# An antibody Fv against a STAS/SEC14 domain-containing protein

The starting design is an antibody Fv that sits, mainly through its heavy chain, on a loop and neighbouring helices of a STAS/SEC14 domain-containing protein from Gammaproteobacteria.

Target: MSYTFKLDSGDGIIEVVYSDIVTYEQRMQAIKEGLVLLQNKPSPKILINLVAAKIHIFPLEKVTLAQYISEQHALIKAKTAFLIRCEQTEREEIDSAVLRSDEFISQVFYSRSKAIQWLNET

Starting design: VH: QITLKESGPTLVKPTQTLTLTCTFSGFSLATDKYSISWIRQPPGKALEWLALITSSDLTDNNPSLKSRLTVTKDTSKNQVVLTMTNMDPVDTATYYCARRASEYSGYYWGQGTLVTVSS VL: DIQMTQSPSSLSTSVGDRVTITCRASQGIYDDLAWYQQKPGKAPKLLIYEASSLESGVASRFSGSGSGTDFTFTISSLQPEDVATYFCQQLMYVSYTFGQGTKLEIK

Every structure here is predicted, and every outcome is inferred from those predictions rather than measured. HC and LC mark the binder's heavy and light chains, and numbering is sequential along each chain.

CDR-H1 and CDR-H3 gather around the target loop from I55 to F58. CDR-H2 lies against target Y24, L60, E61 and T64, while CDR-L3 covers target P59 and L60. Each mutant is compared with the baseline, the best design so far.

## HC D60W

HC D60W, in CDR-H2, underperforms the starting design badly in silico. The aspartate rests against target L60. Tryptophan might seem a natural partner for leucine, but the mutant has no reliable pose, suggesting too little room for the ring.

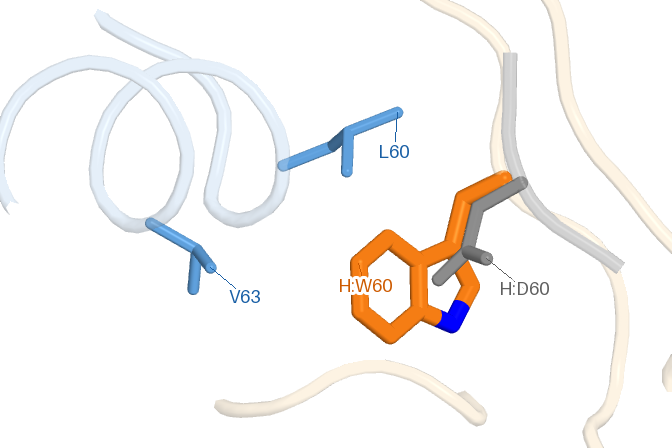
HC D60W is overlaid on the earlier pose near target L60 and V63, with the old side chain gray, the new one orange and target residues blue. Throughout, dashed lines are the polar contacts of just the one model drawn; some don't hold up in repeat predictions, and the text doesn't count them.

## HC T54M

With HC T54M, the modelled interface deteriorates sharply. This CDR-H2 threonine only grazes target E61, yet the methionine mutant cannot be placed confidently. A short, branched side chain may help shape the loop.

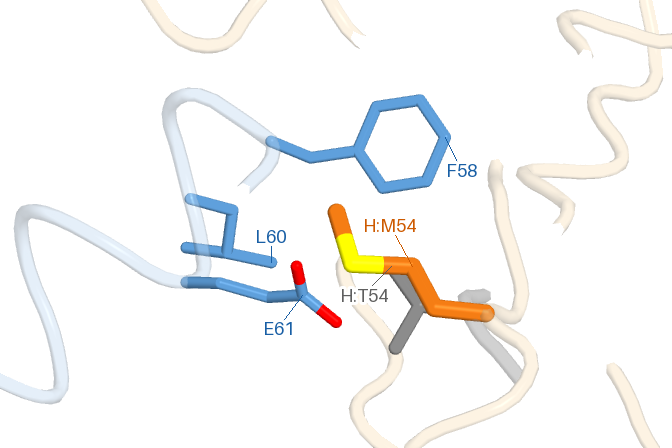
HC T54M is shown with target F58, L60 and E61.

## HC Y104D and LC L91I/V94Y

HC Y104D with LC L91I/V94Y performs about level with the baseline in silico and is not kept. In CDR-H3, aspartate gives up the tyrosine's hydrogen bond to the target I55 backbone and its contact with target R91. In CDR-L3, LC Y94 retains target P59 and L60 and adds V63, while LC I91 skims P59 as the leucine does.

Elsewhere, HC R100 loses target F58 and LC Y96 loses target P59. Gains and losses may cancel, but the individual effects cannot be separated.

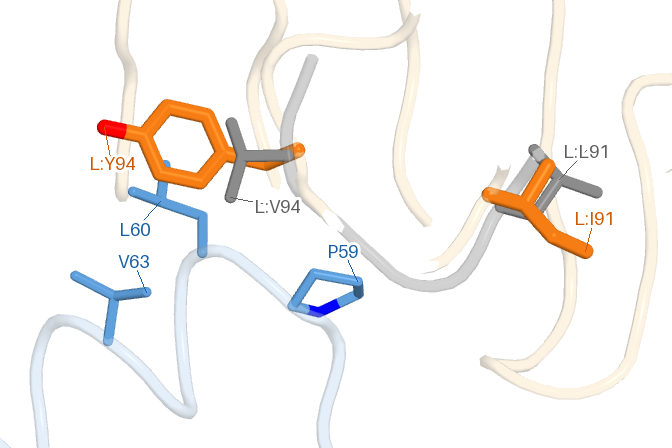
LC L91I/V94Y appears beside target P59, L60 and V63.

## HC K33E and LC D31N/M92G

HC K33E with LC D31N/M92G outperforms the starting design in silico and becomes the baseline. In CDR-H1, the lysine lies against target H56 and F58, hydrogen-bonds to the H56 backbone and forms a salt bridge with target E61. Glutamate surrenders all of this and only brushes target T23.

Meanwhile, LC N31 in CDR-L1 hydrogen-bonds to target R91, where the aspartate has no steady contact, and HC T54 settles against target E61. LC G92 in CDR-L3, like the methionine, hardly reaches target P59. The new contacts may outweigh the losses, but no single mutation can take the credit.

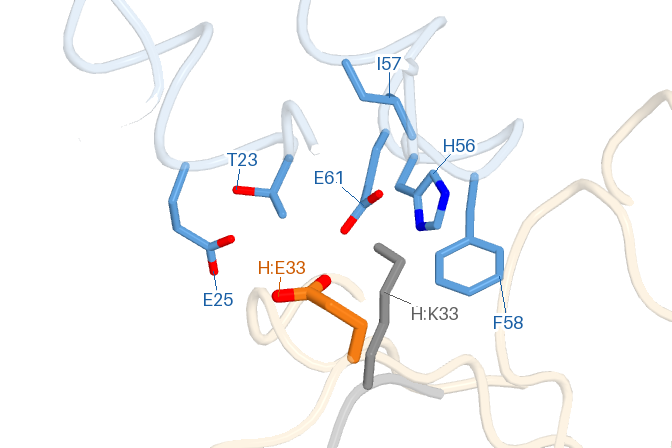
HC K33E is shown among target T23, H56, F58 and E61.

## HC S56K

HC S56K makes the modelled interface deteriorate severely. The CDR-H2 serine sits against target Y24 and E25 and hydrogen-bonds to E61. Lysine would complement these acids in charge, but no dependable pose emerges. A close fit around the small hydroxyl probably matters more.

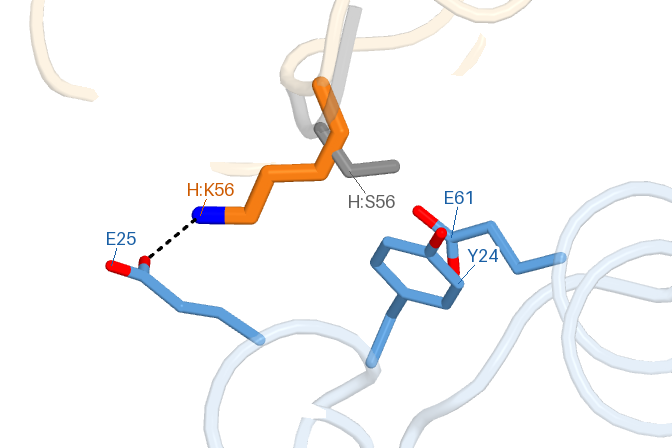
HC S56K is drawn with target Y24, E25 and E61.

## HC R100Y/A101R/S102A

The CDR-H3 mutant HC R100Y/A101R/S102A underperforms by a wide margin in silico. In the baseline, HC R100 presses on target F58, HC A101 grazes it, and HC S102 lightly touches both it and target H56. The mutant's placement is uncertain. The surface holding F58 may be disrupted, though any of the mutations could be responsible.

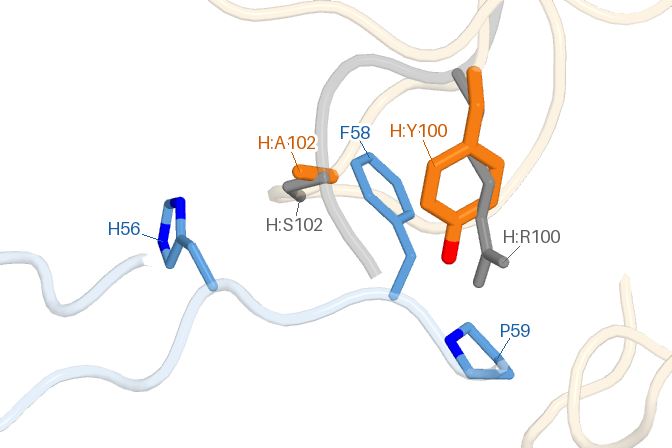
HC R100Y/S102A is overlaid on the earlier pose beside target H56, F58 and P59.

## LC Y30R

LC Y30R leaves the modelled interface essentially unchanged and is not carried forward. The CDR-L1 tyrosine only skims target E90, and arginine finds no steady partner despite the nearby acids. This edge position appears to contribute little.

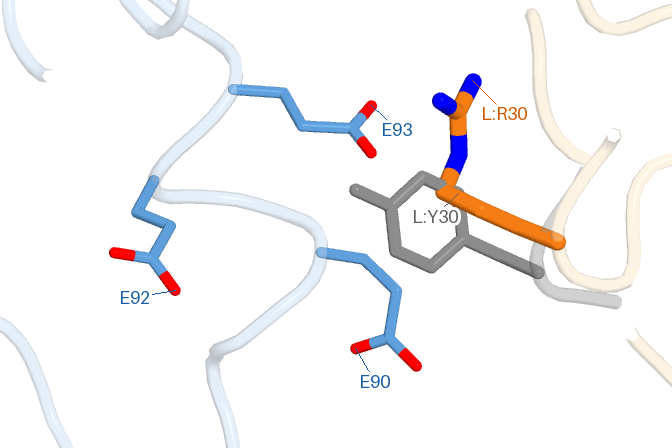
LC Y30R is shown near target E90, E92 and E93.

## HC S56R

In silico, HC S56R greatly underperforms the baseline. The serine's fit against target Y24 and E25 and its hydrogen bond to E61 give way to an uncertain pose. As with lysine, a long cation seems too large for this spot.

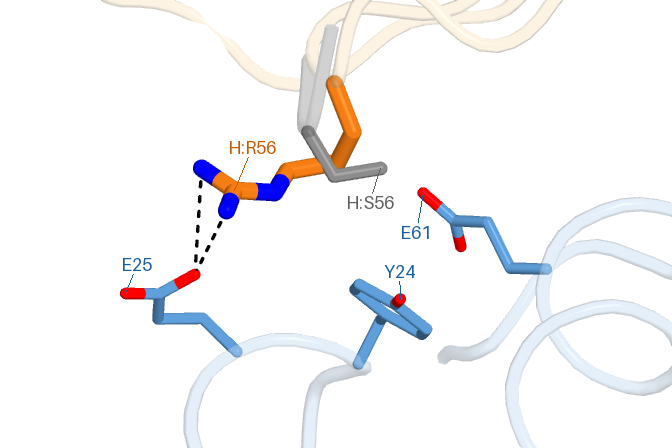
HC S56R appears with target Y24, E25 and E61.

## HC E103R

With HC E103R, the modelled interface improves, and the mutation joins the baseline. The CDR-H3 glutamate touches target I57 and forms a salt bridge with target K62. Arginine loses that bridge but hydrogen-bonds to the I57 backbone and lies against both I57 and F58. HC E33 also gains contact with target F58.

A closer hold on the loop apparently outweighs both the lost bridge and the like charge of nearby target R91.

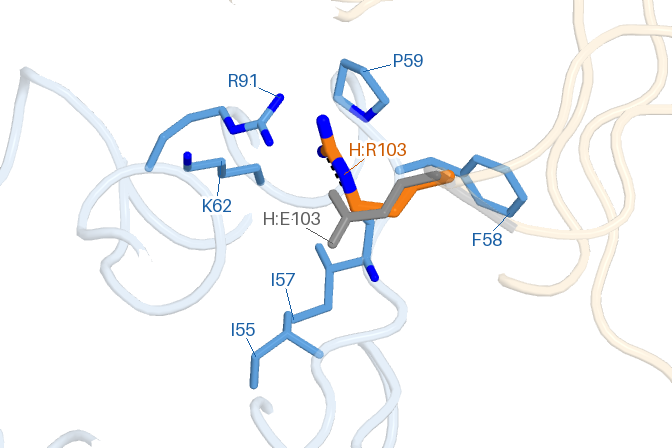
HC E103R is shown among target I57, F58, K62 and R91.

## HC Y34L/S56H/L58M

The modelled interface deteriorates steeply with HC Y34L/S56H/L58M. In the baseline, HC Y34 in CDR-H1 grazes target F58, HC S56 hydrogen-bonds to target E61, and HC L58 in CDR-H2 nestles among target Y24, L60, E61 and T64. The mutant has no trustworthy pose. Enlarging HC S56 is a plausible cause, given the lysine and arginine results, but it is not isolated here.

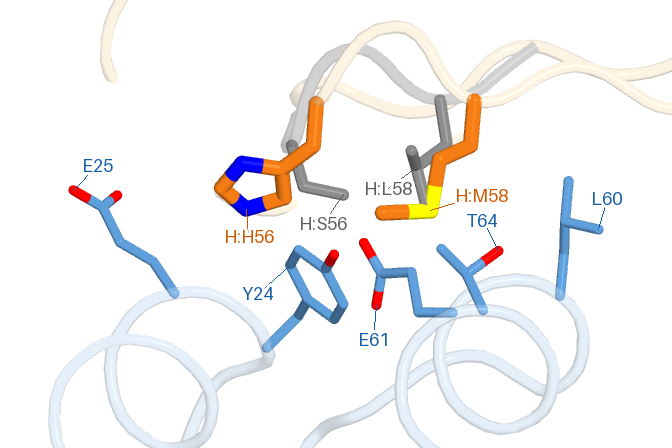
HC S56H/L58M is drawn with target Y24, E25, L60, E61 and T64.

## HC T54N

HC T54N underperforms heavily in silico. The threonine makes only glancing contact with target E61 in this baseline, and the asparagine mutant cannot be positioned reliably. Contacts do not explain so large a loss. Since both methionine and polar asparagine fare poorly, threonine's shape may be what CDR-H2 needs.

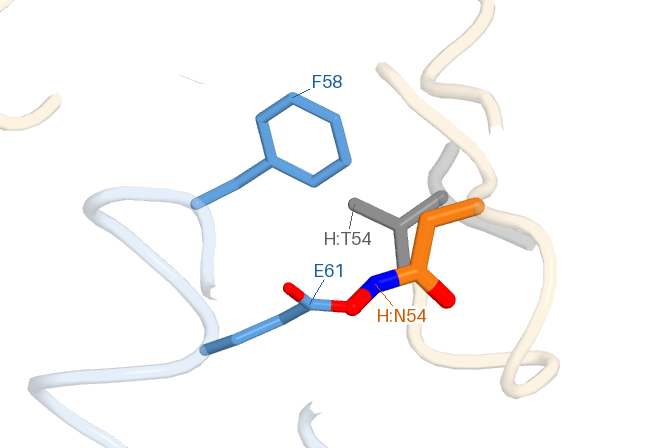
HC T54N appears beside target F58 and E61.

## HC S35E

HC S35E, in CDR-H1, outperforms the baseline in silico and is carried forward. Serine and glutamate both rest against target F58, and LC V94 loses its contact with target P59. These contacts leave the gain unexplained.

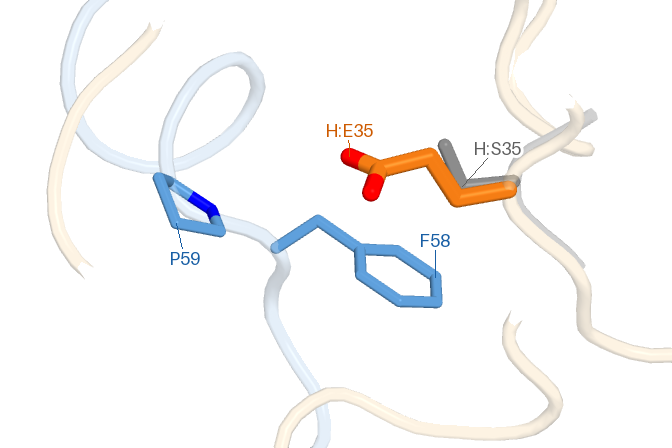
HC S35E is shown with target F58 and P59.

## HC Y104H

With HC Y104H, the modelled interface holds roughly steady, so the baseline keeps tyrosine. Histidine preserves the hydrogen bond to the target I55 backbone while trading contact with target I55 and H56 for E92. Either polar ring seems to suit this CDR-H3 position.

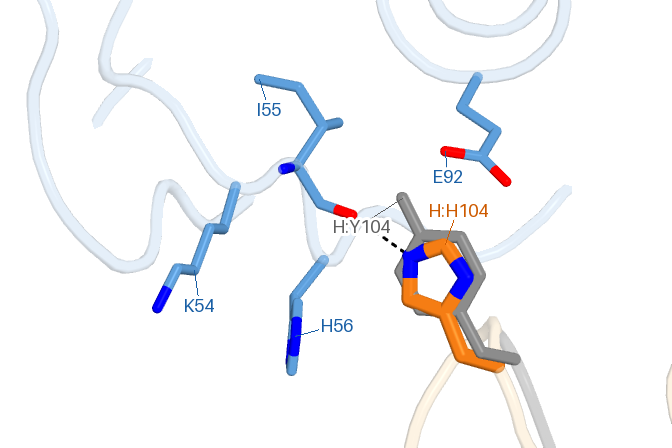
HC Y104H is drawn near target K54, I55, H56 and E92.

## HC S56G

HC S56G underperforms in silico and is set aside. Glycine hydrogen-bonds to target E25 through its own backbone, but loses the serine's bond to target E61 and contact with Y24. HC E33 also slips off target F58. The setback is milder than with lysine or arginine, suggesting that losing the hydroxyl costs less than replacing it with a long cation.

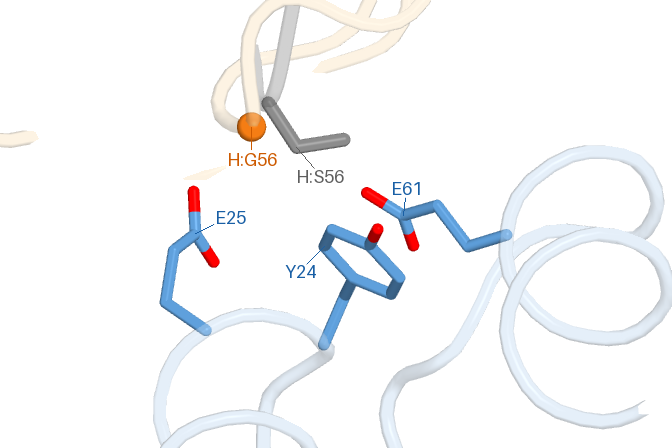
HC S56G is shown beside target Y24, E25 and E61.

## The resulting design

The best design carries HC K33E/S35E/E103R and LC D31N/M92G. It far outperforms the starting design in silico, and its interface is predicted with confidence.

Final design: VH: QITLKESGPTLVKPTQTLTLTCTFSGFSLATDEYEISWIRQPPGKALEWLALITSSDLTDNNPSLKSRLTVTKDTSKNQVVLTMTNMDPVDTATYYCARRASRYSGYYWGQGTLVTVSS VL: DIQMTQSPSSLSTSVGDRVTITCRASQGIYNDLAWYQQKPGKAPKLLIYEASSLESGVASRFSGSGSGTDFTFTISSLQPEDVATYFCQQLGYVSYTFGQGTKLEIK

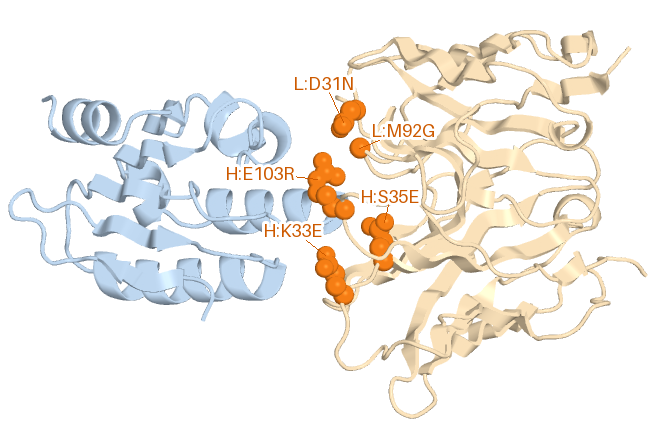
The final complex is shown with the target pale blue, the binder pale orange and side chains that differ from the start as orange spheres.

## What this target wants

The predictions favor a binder that surrounds target F58, here with HC E33, E35, R100 and R103. They also favor hydrogen bonds along the same loop: HC E33 ends up bonding to target H56, and tyrosine or histidine at HC 104 reaches the target I55 backbone. Arginine at HC 103 and glutamate at HC 35 each help as single mutations.

Against the helices, the favored CDR-H2 keeps a branched threonine at HC 54, a small hydroxyl at HC 56 for target E61, a hydrophobic leucine at HC 58 and a compact aspartate at HC 60. On the light chain, polar LC N31 pairs with target R91 and aromatic LC Y96 covers target P59, while LC 30 tolerates arginine.

The models argue against added bulk in CDR-H2, removing the HC S56 hydroxyl and rewriting HC 100–102 together. Nearby target charge is a poor guide on its own, and close fit appears to matter more for predicted binding.